A methionine on a surface helix, flanked by small side chains and a lysine, is the landmark of this site on an ADF-H domain-containing protein from the grass family, Poaceae. Facing it is a 65-residue minibinder with two helices. Every structure and binding effect described here is computed, not measured.

Target sequence: GGRPDDSTHQKGGRASRASSNSKLGSTQPSPPPAIHPFPLPGGFPPLPSSAMANASSGAGIHDDCKLRFVELKSKRMHRFITYRLENQKEVIVDQTGEREATYEDFTKTLPENDCRFAVFDFDFTTPEDVPKSRIFYIFWSPDTAKVRSKMTYASTNEKFKRTLDGIQIEMQATDPSEISLDVIKERAH

Starting binder: QIDKILEVLSAIKEILFVLLKAAAGRDDDVAEIIFKIIMRAEKVMSRLREIRRIRRRRRRRRRRQ

Predicted structure:
Amino acid sequence: GGRPDDSTHQKGGRASRASSNSKLGSTQPSPPPAIHPFPLPGGFPPLPSSAMANASSGAGIHDDCKLRFVELKSKRMHRFITYRLENQKEVIVDQTGEREATYEDFTKTLPENDCRFAVFDFDFTTPEDVPKSRIFYIFWSPDTAKVRSKMTYASTNEKFKRTLDGIQIEMQATDPSEISLDVIKERAH
Amino acid sequence: QIDKILEVLSAIKEILFVLLKAAAGRDDDVAEIIFKIIMRAEKVMSRLREIRRIRRRRRRRRRRQ
């Protein structure tokens, strides 16, 4: 490495997390585009390509994301779960809401200037007084989020949503009016 | 029909993501426009999936009668 500056980014941040990779060749992605400016076959030893992956494809998904979702869906342990991208590289669980949480409690967790994925288990009663529930998936992508964040979330959204089996209603929102309680009630029917 | 429309929209969305990646870092105004189109496509696709789910549920009820 040309510049092993131990302090530039220091904080040893790079190392610890990478080592957890004893995973997996779970990846079988298309190779990313060649690094500009020369389009040689990419046989060289590349830098860790996390930055390139973030720029060219969606992020990975931490195993806890599905685990907490199964708790919400099957065990009804959580009212909602929010998810965020860590370092634009991996989707992780951000927060969980207890069953007593209200929809307003959930919407207050959504940042004004950043994206989230979220699920909410909405309970309601039909006009015939039959109790029902619907699991909503919400892609929160406010216009004021940074462009790179919006891109990475958008390119990850479909892959992430597919890992959560049992979503009944999918929604996307760029402002709070698109996920108001009235909108949620209307979509739940 | 809904499945065919979803298939076409999914293909268009994939093309839009390629265009988004090409615009990002070069022209953020263009990237923002492409992103908004992708988000609109996502909204249409989600409503179509909801309609399909409702129609499948109604078919199952009729079979049970």
């Amino acid at each position: 490495g040309g510049r092993p500056d131990d302090s530039t980014h220091q904080k040893g941040g790079r190392a610890s997390r990478a080592s957890s990779n004893s995973k997996l060749g779970s990846t079988q992605p298309s190779p990313p585009p060649a690094i500009h400016p020369f389009p040689l076959p990419g046989g060289f030893p590349p830098l860790p390509s996390s930055a390139m992956a973030n720029a060219s494809s969606g992020a990975g998904i931490h195993d806890d994301c599905k685990l907490r979702f199964v708790e919400l869906k099957s065990k009804r342990m959580h009212r909602f779960i929010t998810y965020r991208l860590e370092n634009q590289k991996e989707v992780i669980v951000d927060q969980t809401g207890e069953r007593e949480a209200t929809y307003e409690d959930f919407t207050k967790t959504l940042p004004e200037n950043d994206c989230r994925f979220a699920v909410f288990d909405f309970d309601f009663t039909t006009p015939e007084d039959v109790p029902k529930s619907r699991i909503f998936y919400i892609f929160w992508s406010p216009d004021t989020a940074k462009v790179r964040s919006k891109m990475t979330y958008a390119s990850t959204n479909e892959k992430f949503k597919r890992t959560l089996d049992g979503i009944q209603i999918e929604m996307q929102a760029t402002d709070p009016s698109e996920i108001s309680l009235d909108v949620i009630k209307e979509r739940a029917h | 029909q809904i499945d065919k429309i979803l298939e076409v929209l999914s293909a268009i969305k994939e093309i839009l993501f390629v265009l988004l990646k090409a615009a990002a870092g070069r022209d953020d105004d263009v990237a923002e426009i492409i992103f908004k189109i992708i988000m609109r496509a996502e909204k249409v696709m989600s409503r179509l999936r909801e309609i399909r789910r409702i129609r499948r549920r109604r078919r199952r009820r009729r079979r049970r009668q």

Each candidate alters the parent sequence, meaning the best binder so far. Target residues are marked as such; all others belong to the binder.

R47 rests against target R187, R49 forms a salt bridge with target E170 near target K161, and R53 lies close to target R134. If we make R47M+R49N+R53F in helix 2, do we lose affinity?

Yes, predicted affinity falls steeply, and the candidate cannot be placed reliably on the target. Losing the salt bridge may outweigh any relief from repulsion, but the three changes cannot be separated.

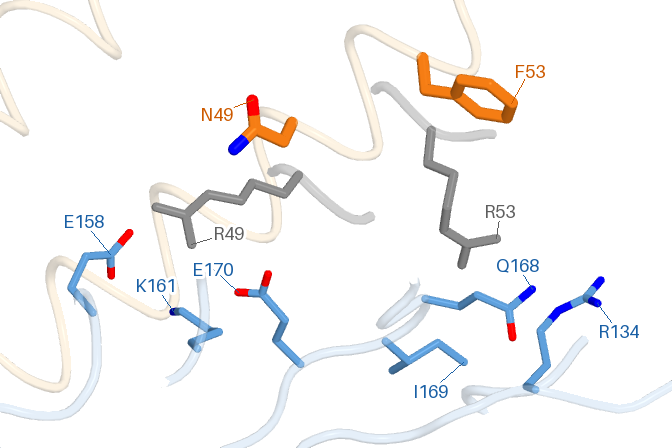
R53F and R49N near target R134, K161 and E170, with old side chains gray, new ones orange and target residues blue. These views use one predicted model apiece and draw its polar contacts as dashes; a bond that most other predictions lack is treated as absent in the text.

E50, in helix 2, lies against target R187 and pairs with its charge. What is E50R likely to do to binding?

It is predicted to diminish binding greatly, and no dependable pose emerges. The likely cause is that an attraction becomes a repulsion between two arginines.

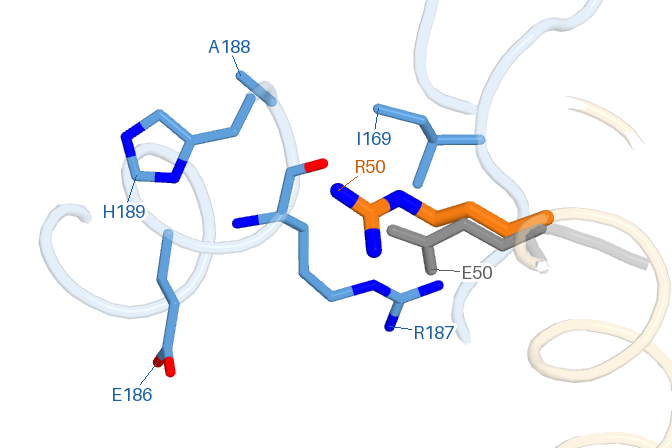
E50R laid onto the parent's pose, near target E186, R187 and H189.

E42, in helix 2, touches target Q172 and sits near another acid, target E158. Is it true that the E42M candidate and the parent sequence bind about equally?

No, the candidate is predicted to bind far better and becomes the parent sequence. M42 nestles against target F139, A154 and Q172, while S46 trades a hydrogen bond to the backbone of target E170 for one to target Q172. Methionine probably both removes a repulsion and covers a largely nonpolar patch.

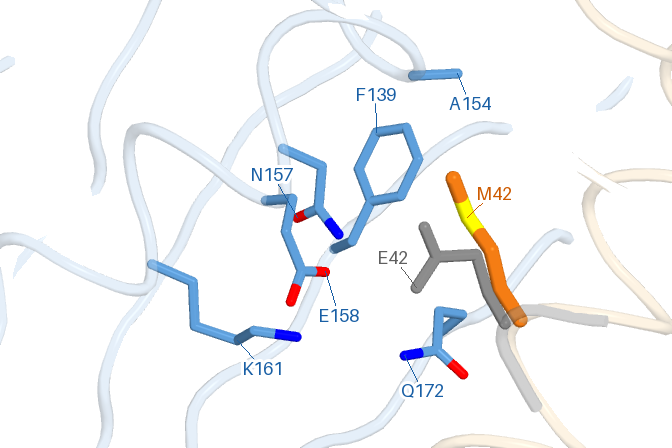
E42M among target F139, A154, E158 and Q172.

K21, in helix 1, grazes the landmark methionine, target M151. R49 now pairs with target E158 and E170, and R53 hydrogen-bonds to the backbone of target Q168. How does predicted affinity respond to K21E+R49H+R53H?

It falls. The binder shifts, E21 only brushes target S56, and neither histidine holds a lasting contact. Shorter and mostly uncharged, histidine is probably a poor substitute for these arginines, though K21E may contribute.

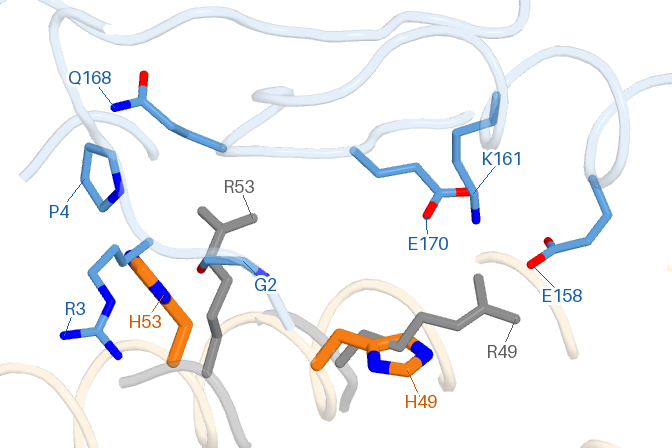
R53H and R49H with target E158, K161, Q168 and E170.

A24, in the binder's loop, touches target M151. In helix 2, K43 contacts target Q172 and pairs with target E178, while I54 has no steady partner. Does the A24V+K43R+I54R candidate retain less affinity than the parent sequence?

No, it is predicted to hold more, and all three changes join E42M in the parent sequence. V24 reaches target V147, R148 and M151, R43 keeps the lysine's contacts, and R54 hydrogen-bonds to the backbone of target R187 and H189. K21 and D28 also settle against target M151 and V147, respectively. Fuller packing and new hydrogen bonds plausibly help, but no single change can be credited.

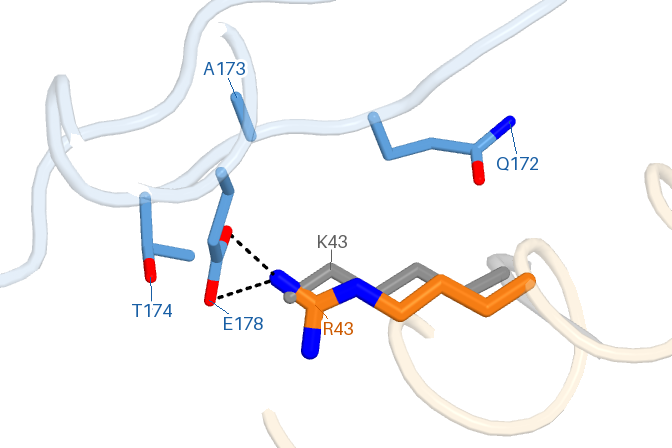
K43R beside target Q172 and E178.

K21 now leans on target M151, R49 pairs with target E158 and E170, and E50 with target R187. Does K21H+R49K+E50D make the binder bind better?

No, predicted binding stays about the same, so the parent sequence stands. H21 still touches target M151, K49 keeps the bridge to target E170, and D50 keeps the one to target R187. Preserving those two charges probably preserves most of their value.

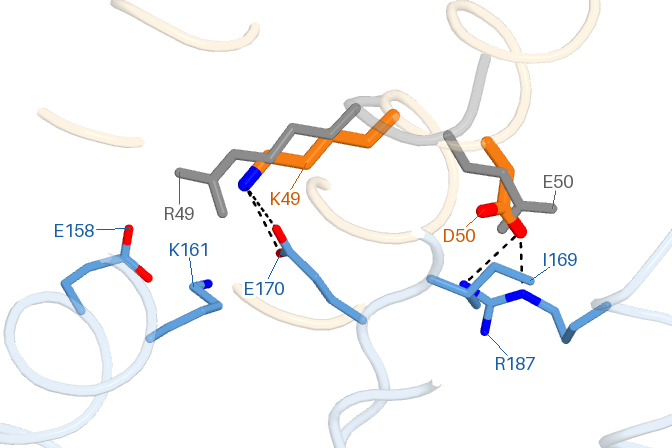
R49K and E50D with target E158, E170 and R187.

R57, late in helix 2, sits near the like charge of target R134. If we make R57E, do we lose affinity?

No, predicted affinity is roughly kept, and the change is not carried forward. E57 finds no stable partner, and R54 loses its hydrogen bond to target R187. Position 57 may be too peripheral for its charge to matter much.

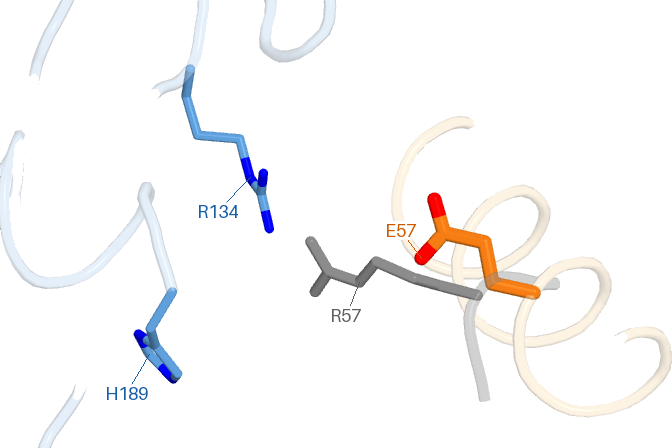
R57E with target R134 and H189.

A31, in helix 2, skims target V147, R49 bridges to target E158 and E170, and R57 lies near target R134. What is A31Y+R49Q+R57Y likely to do to binding?

It is expected to diminish binding sharply. Y31 presses on target V147 and hydrogen-bonds to its backbone, but the binder shifts, and K21, V24 and D28 lose contacts. Q49 scarcely reaches the target's acids, and Y57 holds nothing steadily. Lost salt bridges and crowding at position 31 are both plausible causes.

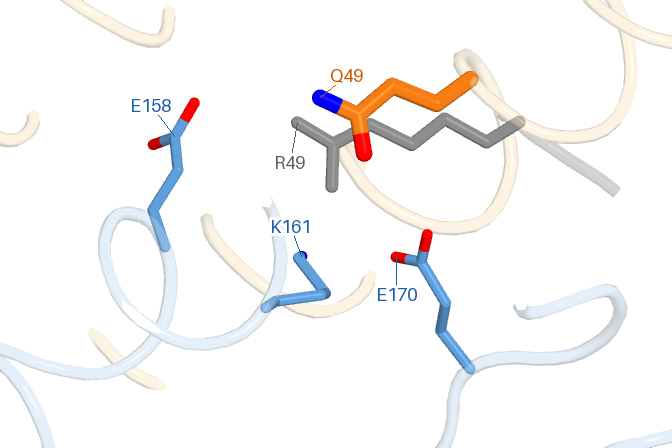
R49Q with target E158, K161 and E170.

R47 lies against target R187 despite their shared positive charge. Is it true that the R47W candidate and the parent sequence bind about equally?

No, the candidate is predicted to bind worse. W47 makes no lasting contact, M42 trades target A154 and Q172 for target N157, and a backbone hydrogen bond to target Q172 passes from R43 to M39. Arginines can stack despite their charge, and tryptophan may be unable to reproduce that fit.

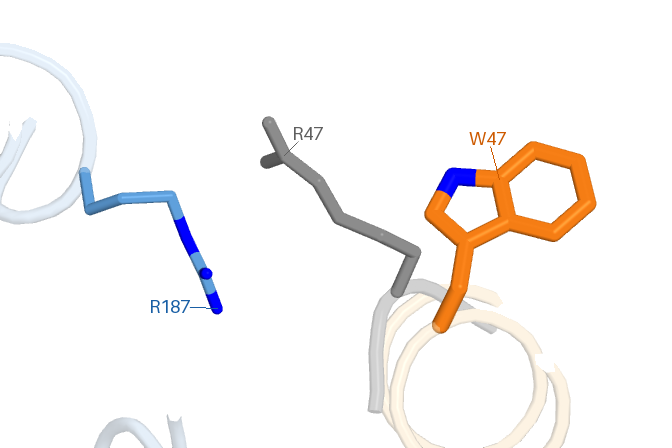
R47W with target R187.

A31 just reaches target V147, E32 touches that valine and pairs with target K150, and R54 bonds to the backbone of target R187 and H189. How does predicted affinity respond to A31L+E32F+R54I?

It falls a long way. L31 meets target V147, but F32 hardly touches target K150 and I54 has no steady contact. In the shifted pose, V24 leaves target V147 and R148. A new salt bridge from K36 to target D143 apparently cannot offset these losses.

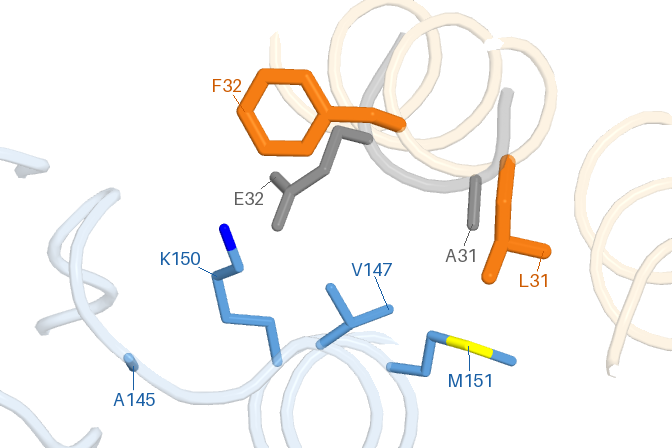
E32F and A31L near target V147, K150 and M151.

F35, in helix 2, sits against target S141, K150 and A154, while R49 pairs with target E158 and E170, and E50 with target R187. Does the F35Y+R49K+E50D candidate retain less affinity than the parent sequence?

No, its predicted affinity is about the same, and it is not adopted. Although the pose moves, Y35 stays against target K150 and A154 and hydrogen-bonds to target S141. K49 and D50 pair with target E170 and R187, respectively. Keeping the ring and both charges seems sufficient.

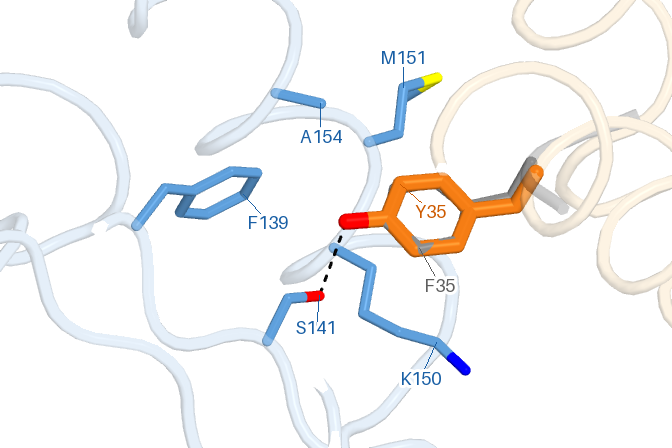
F35Y among target S141, K150 and A154.

E14, in helix 1, brushes target M52, R43 engages target Q172 and E178, and E50 pairs with target R187. Does E14D+R43F+E50Y improve binding?

No, predicted binding is worse. The binder repositions, D14 has no steady partner, and F43 only grazes target Q172. Y50 lies against target E186 and R187 and bonds to the former's backbone, which probably does not repay two lost salt bridges.

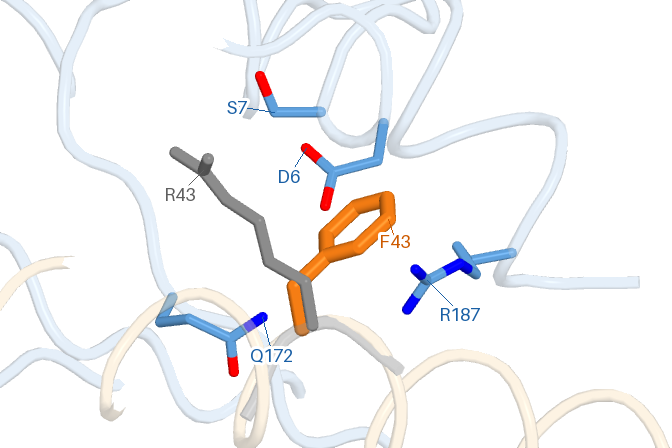
R43F with target Q172 and R187, the parent binder laid onto the new pose.

L20, in helix 1, rests on target M151, E32 contacts target V147 and K150, and S46, in helix 2, hydrogen-bonds to target E170 and Q172. If we make L20D+E32F+S46H, do we lose affinity?

Yes, predicted affinity drops severely, with no trustworthy pose to explain why. A charge beside methionine, a missing salt bridge and a ring in serine's small space could each contribute.

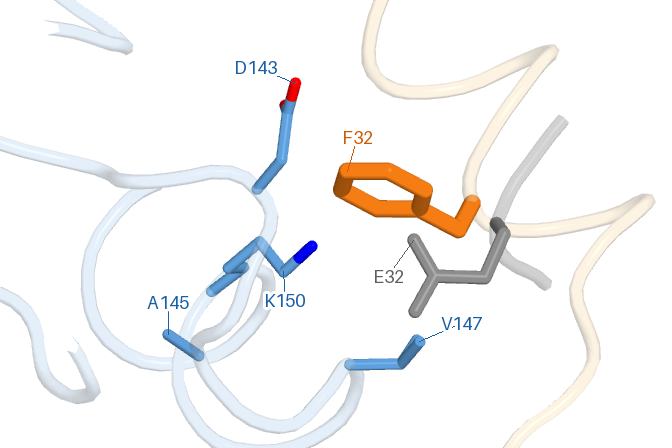
E32F with target V147 and K150.

K13, in helix 1, forms a salt bridge with target E158. What is K13R likely to do to binding?

Likely nothing: predicted affinity holds about steady, and the parent sequence is kept. R13 forms the same bridge, suggesting that either positive side chain serves.

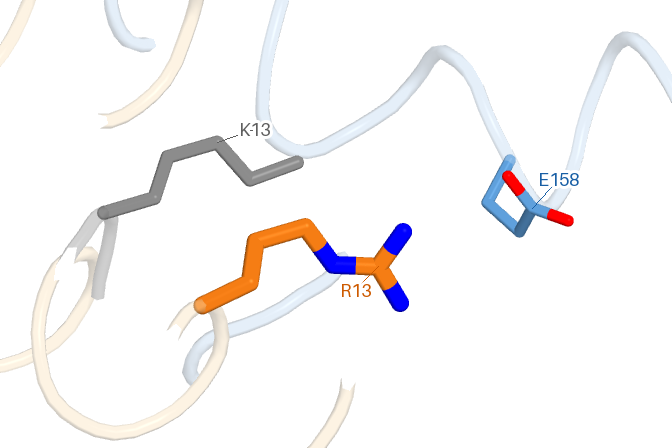
K13R beside target E158.

L20 touches target M151, F35 covers target S141, K150 and A154, and R49 pairs with target E158 and E170. Is it true that the L20K+F35H+R49Y candidate and the parent sequence bind about equally?

No, the candidate is predicted to bind far worse. In a shifted pose, K20 still touches target M151, and H35 contacts target S141 and K150 but leaves target A154. Y49 only skims target E170. Charge on a nonpolar patch, a smaller ring and lost salt bridges may share the blame.

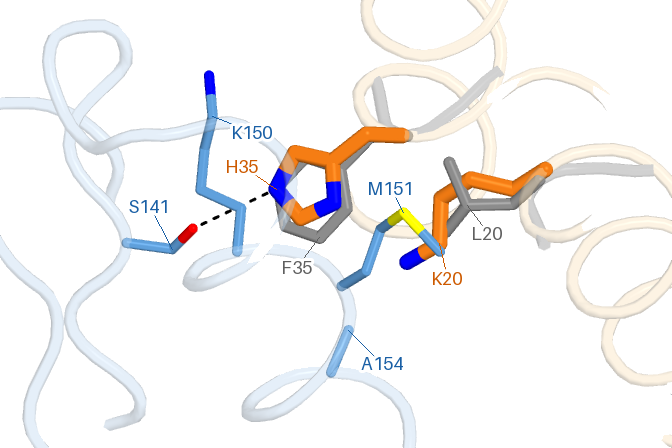
F35H and L20K with target S141, K150, M151 and A154, the parent binder laid onto the new pose.

The best design overall carries E42M+A24V+K43R+I54R and is predicted to bind far better than the starting binder.

Final binder: QIDKILEVLSAIKEILFVLLKAAVGRDDDVAEIIFKIIMRAMRVMSRLREIRRRRRRRRRRRRRQ

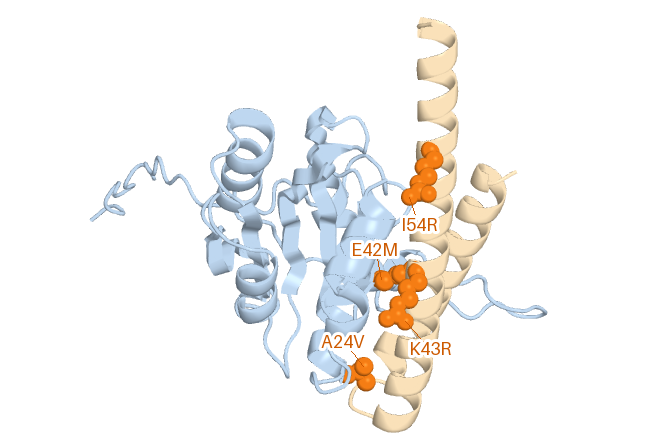
The final complex, with the target pale blue, the binder pale orange and side chains that differ from the start as orange spheres.

For this target, the predictions favor a nonpolar core bordered by matched charges. The clearest gain comes from methionine at 42, against target F139, A154 and Q172. The modelled core also uses nonpolar residues at 20 and 24 around target M151, and phenylalanine or tyrosine at 35, along with F17 and M39, which are never varied.

Around that core, the predictions favor acids at 32 and 50, facing target K150 and R187, and lysine or arginine at 13, 43 and 49, facing target E158, E178 and E170. They also favor keeping arginine at 47 and 54 and serine at 46, while position 57 appears tolerant. They argue directly against arginine at 50 and tryptophan at 47. Bulk at 31, charge at 20 and loss of charge at 32, 43 or 49 also look unfavorable, though this evidence, like that for positions 24, 35, 46 and 54, comes only from combined changes.